A binder for this nitroreductase family deazaflavin-dependent oxidoreductase, from the Terrabacteria group, faces a chemically mixed site. Leucines and aromatic rings lie among charged side chains and exposed loop backbone, so the problem is to bury nonpolar surface while leaving polar groups with partners or water.

Target sequence: MSDATATALAQDRVIDITTIGRRSGEPRRIEIWFHRLDGRYYITGTPVKPRDWYANLVANPAFTFHLKETATADLPAVARPITDPAEREKVFTGLLAPLTEFTSKPGLEQEVWVAKSPLVEVTFA

Starting minibinder, 69 residues: PPLLTDAEVDRIVQRYKNNSDAAFSLVLDLLRAGRRESARAVLDRYFAFNRARGYTDEEILALNDNDQD

In silico complex, binder last:
């Protein structure tokens, strides 16, 4: 892993991912944000609707993680869906801690994220 | 760091107007950086902008122009 790639993983926020469409088998490239917590990498979304990117990763966890901010690189990656309620609560507690006063909006409460939001951990090959 | 200007907040809202996952992730990032007033400005302006477009708060949370399978 180059120094530029390592730096980008430590500080970048906006990436693309290319997943395999679960119905079509075709590559699907989208823009998304990733998050860092305790040395691990995560992708999530708001807790209001199903996500095709999540369903694709559940069906086929191998994907490409595309750096595009401070570095450009196409990284082989594996997604691990986090479905265990205790693990989900632990991760969302860490990810949402700075939002405590903002989670009063309907549909954004932490318990709604824990129950309904897509959540994967990203590891690199 | 200085507060985000109204123009900067407007650019963020326009960039992510149909992508609540990105908008909310940016708000989280600002909060983690200790930029609470800027985070509040982005969040509040994002909802105000989309309410003016005719969306309910529930619809705003579900905006995502990137979903395909």
């Amino acid at each position: 892993m180059s120094d530029a790639t390592a730096t980008a993983l430590a500080q970048d926020r906006v990436i693309d991912i290319t997943t395999i469409g679960r119905r079509s088998g075709e590559p699907r490239r989208i823009e998304i944000w990733f998050h860092r917590l305790d040395g691990r990498y995560y992708i999530t979304g708001t807790p209001v609707k199903p996500r095709d990117w999540y369903a694709n990763l559940v069906a086929n966890p191998a994907f490409t993680f595309h750096l595009k901010e401070t570095a450009t690189a196409d990284l082989p990656a594996v997604a691990r869906p986090i479905t265990d309620p205790a693990e989900r609560e632990k991760v969302f507690t860490g990810l949402l801690a700075p939002l405590t006063e903002f989670t009063s909006k309907p549909g954004l409460e932490q318990e709604v994220w824990v129950a309904k939001s897509p959540l994967v951990e990203v590891t690199f090959a | 760091p200085p507060l985000l200007t109204d123009a900067e907040v407007d650019r963020i809202v326009q960039r992510y107007k149909n992508n609540s996952d990105a908008a909310f992730s940016l708000v989280l990032d600002l909060l983690r950086a200790g930029r609470r007033e800027s985070a509040r400005a982005v969040l509040d302006r994002y909802f105000a902008f989309n309410r003016a477009r005719g969306y309910t708060d529930e619809e705003i949370l579900a905006l995502n122009d990137n979903d395909q399978d």

All structures and binding effects here are computed, and none has been measured. Each candidate changes the binder and is compared with the running best from which it is made.

## Candidate 1: L31A and Q68N

Binder Leu31, in helix 2, rests against target Pro98, Leu99 and Phe102, while Gln68, in the binder's tail, makes a backbone hydrogen bond to target Asp52. Together, L31A and Q68N are predicted to strengthen binding, and both carry forward. Asn68 keeps the bond; Ala31 loses Phe102, which binder Ala39 now meets. Neither change can be credited alone.

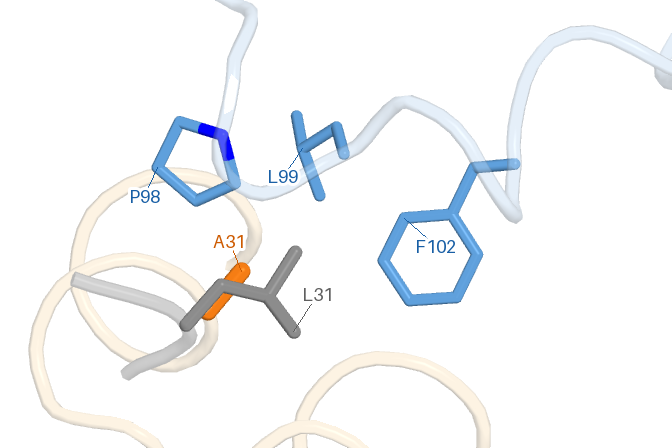
L31A beside target Pro98, Leu99 and Phe102, with the old side chain gray, the new one orange and target residues blue. Each close-up shows one of several predicted models, with close polar atoms joined by dashes; only those that persist from model to model count as bonds in the text.

## Candidate 2: D21H and F24S

In helix 2, Asp21 forms a salt bridge with target Arg51 and hydrogen bonds with target Thr46, while Phe24 lies against Thr46 and Leu108. With D21H and F24S, the design is a poorer predicted binder. His21 bonds instead to the backbone of target Thr44, and Ser24 only grazes Thr46. Lost charge pairing, lost nonpolar burial or both could be responsible.

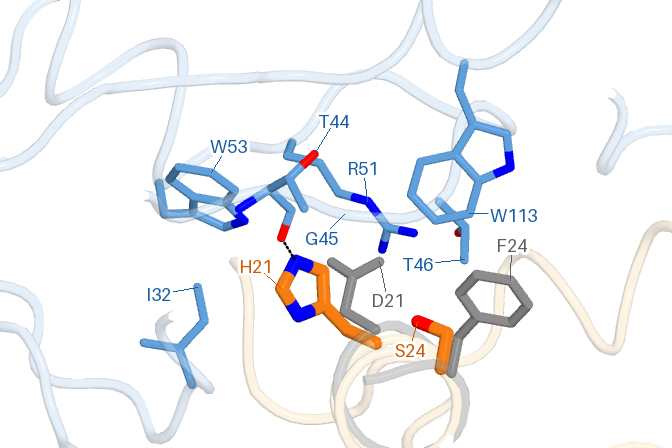
D21H and F24S near target Thr44, Thr46 and Arg51.

## Candidate 3: L61P

Leu61, in the loop after helix 3, bonds through its backbone to target Thr46 and touches Val48, Gly107 and Leu108. L61P is expected to enhance affinity and joins the running best. Pro61 retains the bond and the contacts with Val48 and Leu108. Because its ring restricts backbone rotation, proline may lower the cost of ordering this loop.

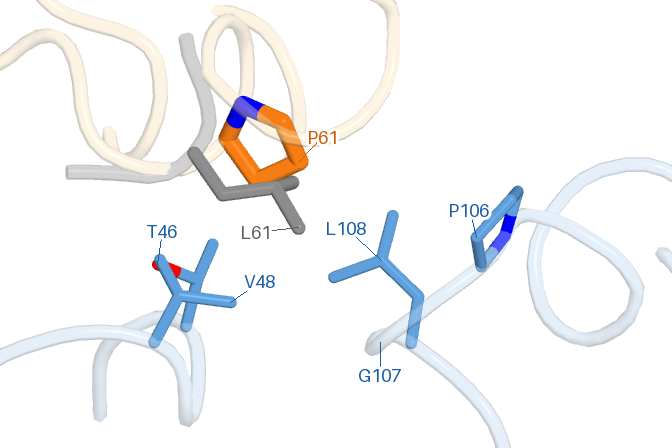
L61P with target Thr46, Val48 and Leu108.

## Candidate 4: A31L

Binder Ala31 now touches only Pro98 on the target. A31L, which restores the starting residue, is predicted to be helpful and is kept. Leucine also reaches target Phe102, probably filling nonpolar space that a methyl group leaves open. This hints that the earlier paired gain owes more to Q68N, although that change is not isolated and the background now differs.

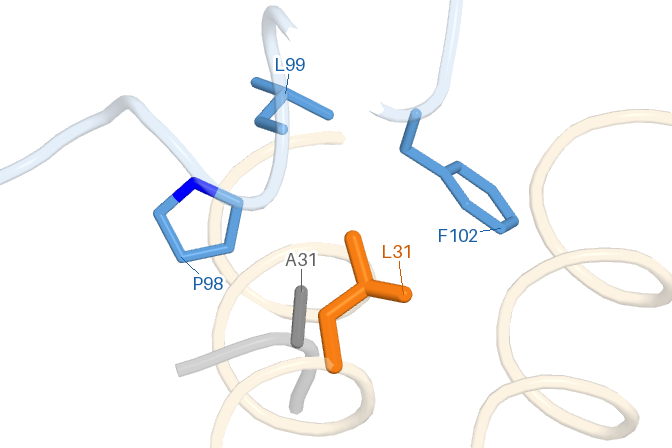
A31L facing target Pro98, Leu99 and Phe102.

## Candidate 5: A39I

Ala39, in helix 3, sits against target Phe102. A39I is predicted to weaken binding greatly. No reliable bound arrangement emerges, so new contacts cannot be described. A plausible inference is that branched isoleucine does not fit where alanine approaches the ring.

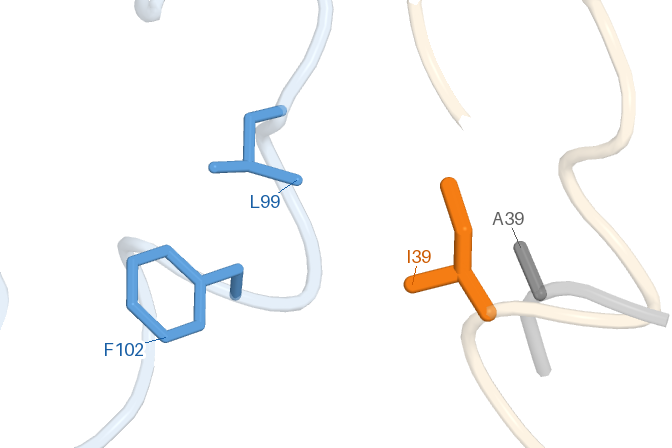
A39I near target Leu99 and Phe102.

## Candidate 6: P61L

In the binder's loop, Pro61 touches target Val48 and bonds through its backbone to target Thr46. The reversal P61L gives a far poorer predicted binder. Leucine keeps both contacts and adds target Leu108, so direct packing here does not explain the loss. The result supports the idea that proline contributes by shaping the loop.

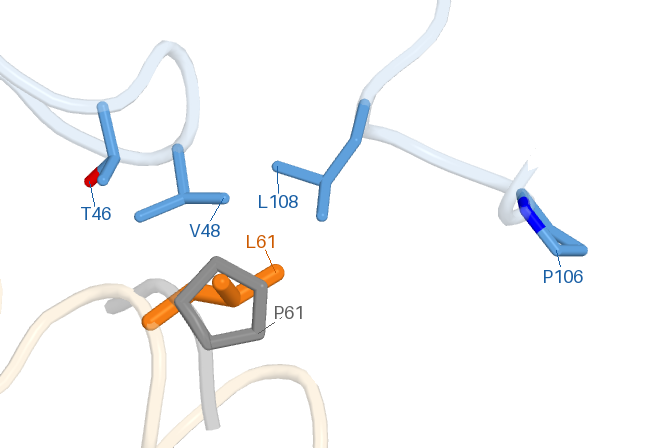
P61L beside target Thr46, Val48 and Leu108.

## Candidate 7: L43V

Leu43 extends from helix 3 to target Phe102 and Thr103. L43V is expected to reduce affinity. Valine makes no lasting target contact, and binder Arg40 loses its hydrogen bond to the Phe102 backbone. One carbon shorter and less suited to helices, valine probably cannot span the gap.

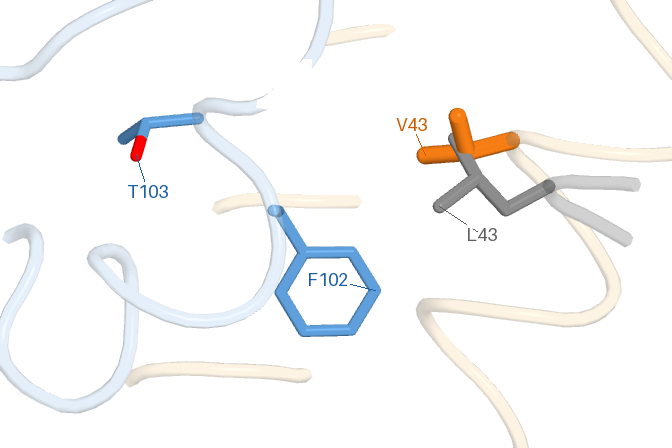
L43V opposite target Phe102 and Thr103.

## Candidate 8: L28E

Leu28, in helix 2, nestles against target Pro98 and Leu99. L28E is predicted to be very harmful. Glutamate gains a salt bridge to target Arg13 and a hydrogen bond to target His35, but binder Leu31 loses target Pro98 and Phe102. The new polar bonds probably cannot repay the disturbed packing and the cost of stripping water from a charge.

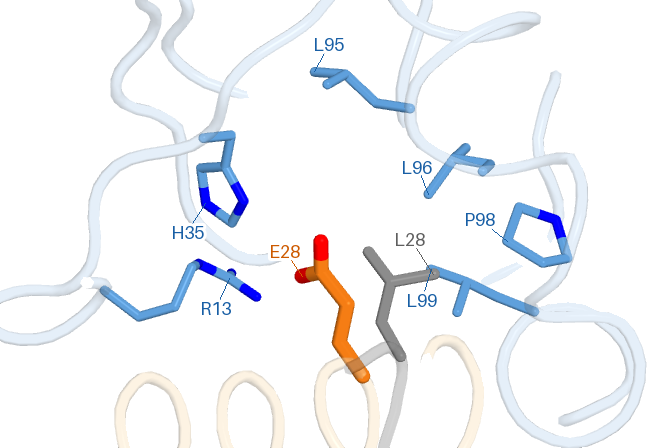
L28E among target Arg13, His35, Pro98 and Leu99.

## Candidate 9: D67H

In the tail, Asp67 bonds to the backbone of target Asp52 and Trp53, close to the negative charge of Asp52. D67H is predicted to be harmless, without displacing the running best. Histidine only brushes target Lys49 and Asp52. Relief of charge repulsion may offset the lost bonds.

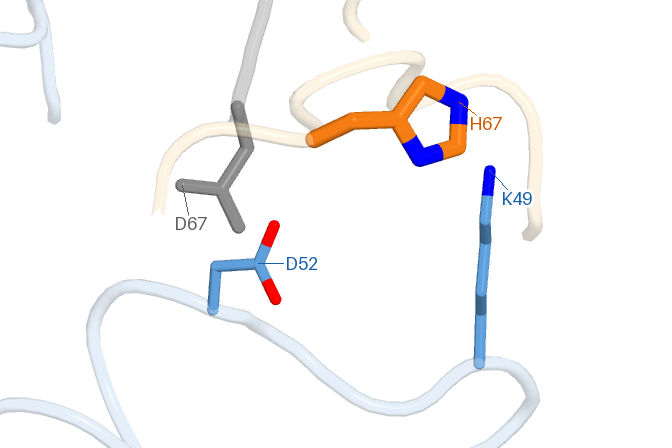
D67H near target Lys49 and Asp52, with the old binder overlaid on the new pose.

## Candidate 10: R32W

Arg32, in helix 2, donates a hydrogen bond to the backbone of target Leu95. R32W is expected to reduce affinity sharply. The binder can no longer be placed with confidence, leaving the cause uncertain. A broad, rigid indole may be unable to occupy space that flexible arginine threads through.

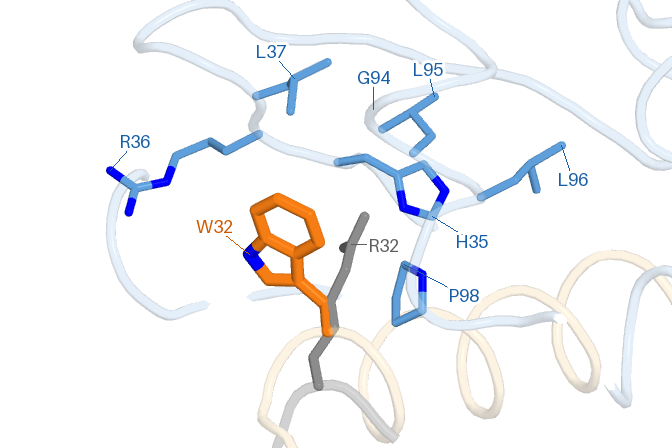
R32W with target His35, Leu95 and Pro98.

## Candidate 11: A22V

Ala22, also in helix 2, scarcely reaches target Trp33. Predicted binding is essentially unchanged by A22V, which is not retained. Valine settles against target Ile32 and Trp33, but binder Asp21 loses a hydrogen bond to target Thr46. The added packing may be balanced by such shifts elsewhere.

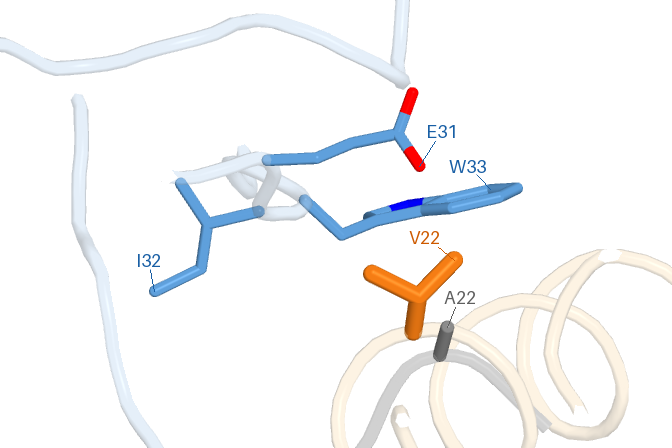
A22V beside target Glu31, Ile32 and Trp33.

## Candidate 12: R15N

From helix 1, Arg15 forms a salt bridge with target Glu31. R15N makes neither a better nor a poorer predicted binder, so the running best stands. Asparagine has no persistent target partner. The bridge probably contributes little overall, as is common when water competes for both charges.

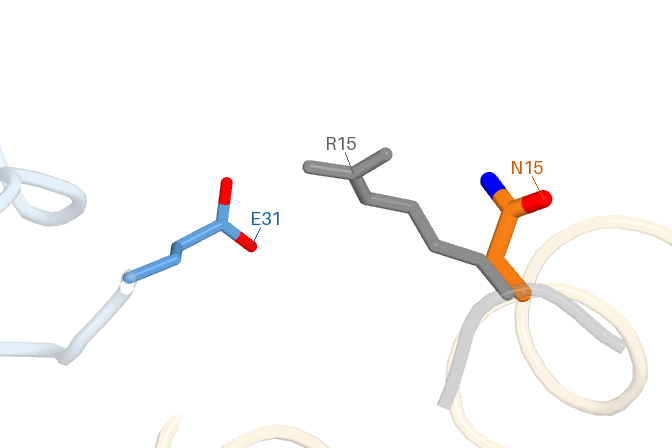
R15N opposite target Glu31.

## Candidate 13: Y16F

Tyr16, in helix 1, lightly touches target Val14, Glu31 and Trp33. Removing its hydroxyl through Y16F is predicted to weaken binding. Phenylalanine skims only Trp33, and binder Asp69 loses packing against target Asp52. These small differences do not clearly explain the result.

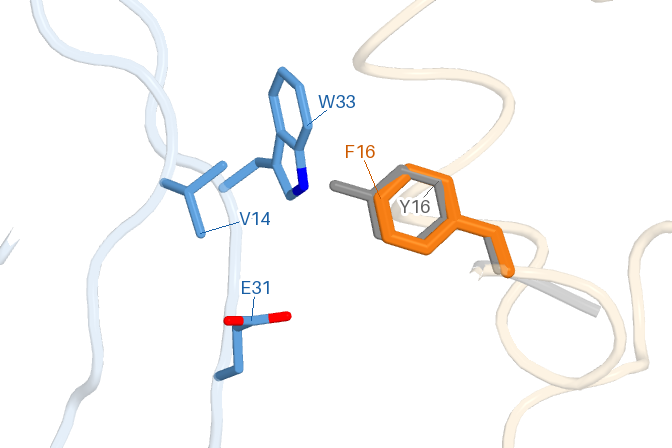
Y16F near target Val14, Glu31 and Trp33.

## Candidate 14: N68E and D69Y

At the binder's tip, Asn68 makes only glancing contacts, whereas Asp69 hydrogen bonds to target Arg22, Arg23, Ser24 and Asp52 and pairs with target Arg28. N68E and D69Y together are predicted to be harmless, and neither is kept. Glu68 finds no stable partner, and Tyr69 merely grazes Arg28. The elaborate network may be worth little because ordering a chain end is costly.

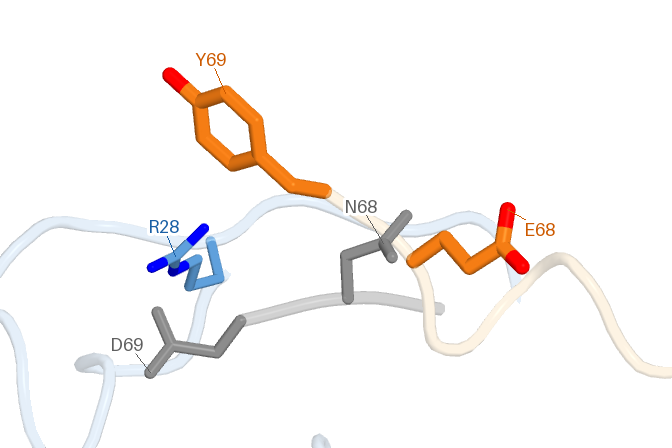
N68E and D69Y near target Arg28, with the old binder overlaid on the new pose.

## Candidate 15: R32Q

R32Q replaces the helix 2 arginine that bonds to the backbone of target Leu95. Expected affinity stays about level, and arginine remains in the running best. Glutamine hardly touches Leu95, suggesting that the bond is dispensable. Tryptophan's predicted harm here therefore more likely reflects shape than lost charge.

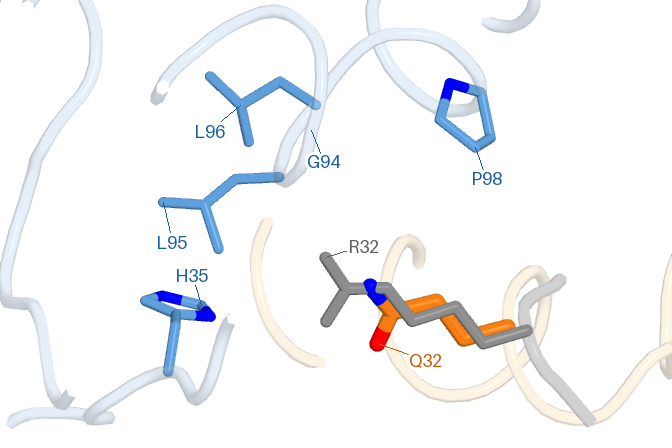
R32Q beside target His35, Leu95 and Pro98.

## Candidate 16: F24I

Phe24, in helix 2, contacts target Thr46 and Leu108. F24I is predicted to strengthen binding and becomes part of the running best. Isoleucine keeps both partners and adds target Trp113, while binder Leu28 and Leu31 gain target Leu96 and Leu99, respectively. A compact nonpolar side chain may let the helix seat more snugly.

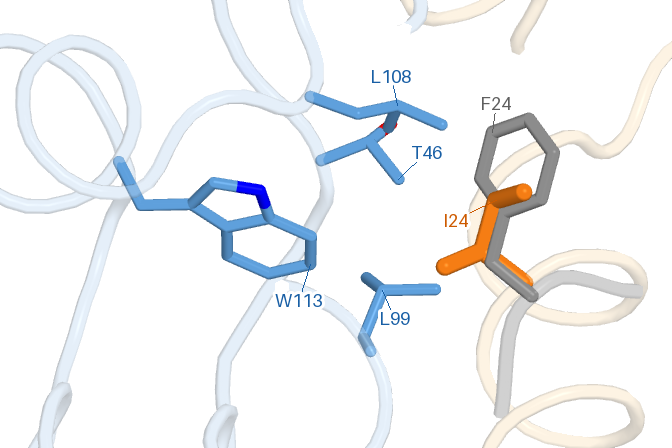
F24I among target Thr46, Leu99, Leu108 and Trp113.

## Candidate 17: D67W

The tail's Asp67 lies against target Ile30 and Asp52 and bonds to the backbone of Asp52 and Trp53. D67W is predicted to be harmless but offers no gain to carry forward. Tryptophan rests on Asp52 without those bonds. As with histidine, the tail seems able to trade bonding for relief from repulsion.

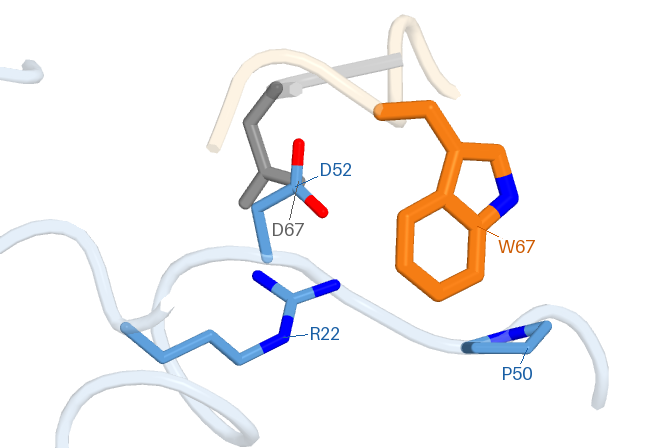
D67W near target Arg22, Pro50 and Asp52, with the old binder overlaid on the new pose.

## Candidate 18: R40W

Arg40, in helix 3, both leans on target Phe102 and bonds to its backbone. R40W is predicted to be harmful. Tryptophan preserves the packing but loses the bond, and binder Ala39 parts from Phe102. Arginine probably suits this spot by combining a slender nonpolar stem with a tip that donates hydrogen bonds.

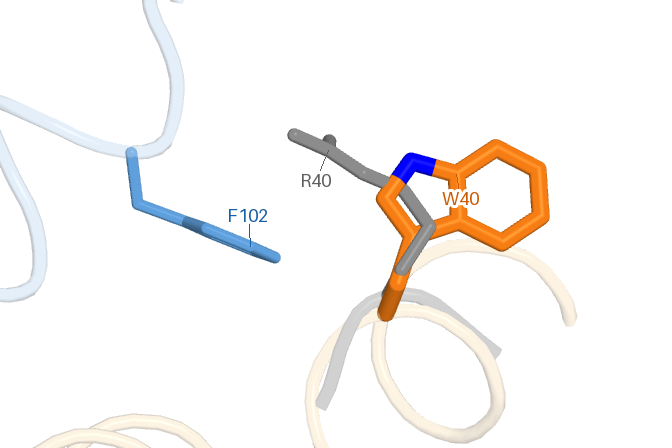
R40W against target Phe102.

## Candidate 19: L43M

Leu43, in helix 3, now meets target Phe102, Thr103 and Lys105. L43M leaves predicted affinity much the same, and leucine stays. Methionine still reaches Phe102 and Thr103, unlike valine, which suggests that nonpolar reach matters more here than exact shape.

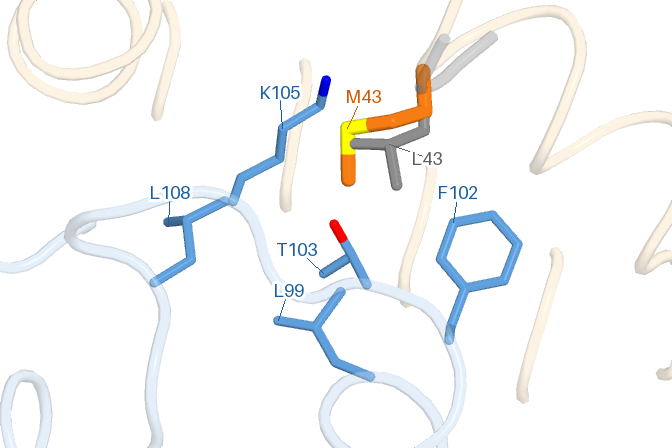
L43M beside target Phe102, Thr103 and Lys105.

## The resulting design

The overall best is candidate 16, which carries F24I, L61P and Q68N. It is a far better predicted binder than the start, with a confidently modelled interface.

Final sequence: PPLLTDAEVDRIVQRYKNNSDAAISLVLDLLRAGRRESARAVLDRYFAFNRARGYTDEEIPALNDNDND

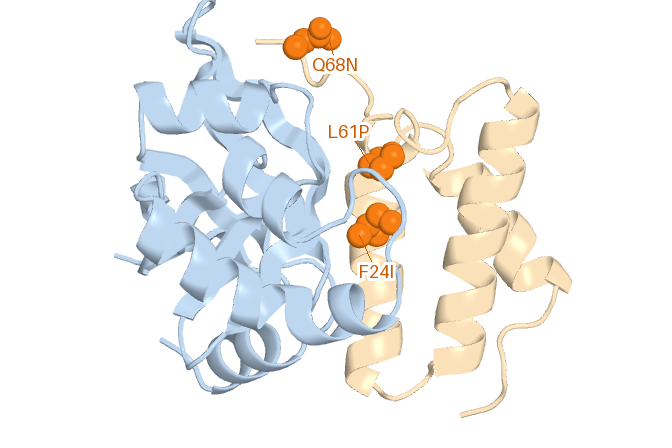
The final complex, with the target pale blue, the binder pale orange and side chains that differ from the start as orange spheres.

## What this target wants

The predictions favor a nonpolar face on helix 2, with binder Ile24 against target Thr46, Leu108 and Trp113, and binder Leu28 and Leu31 covering target Leu96, Pro98, Leu99 and Phe102. Binder Asp21 and Asp29 flank this face by pairing with target Arg51 and Arg13, although neither is tested alone.

Around target Phe102, they favor a small residue at binder position 39, arginine at 40 and a long nonpolar side chain, leucine or methionine, at 43. Proline is preferred at 61, probably for loop shape, and tyrosine over phenylalanine at 16, for unclear reasons. Binder positions 15, 22 and 67 to 69 tolerate the changes tried without predicted gain.

The changes to avoid are negative charge at binder position 28, added bulk at 39, tryptophan at 32 or 40, shortening at 31 or 43, and D21H combined with F24S. Overall, the predictions favor well-fitted nonpolar packing and a restrained loop over simply adding size or polar bonds.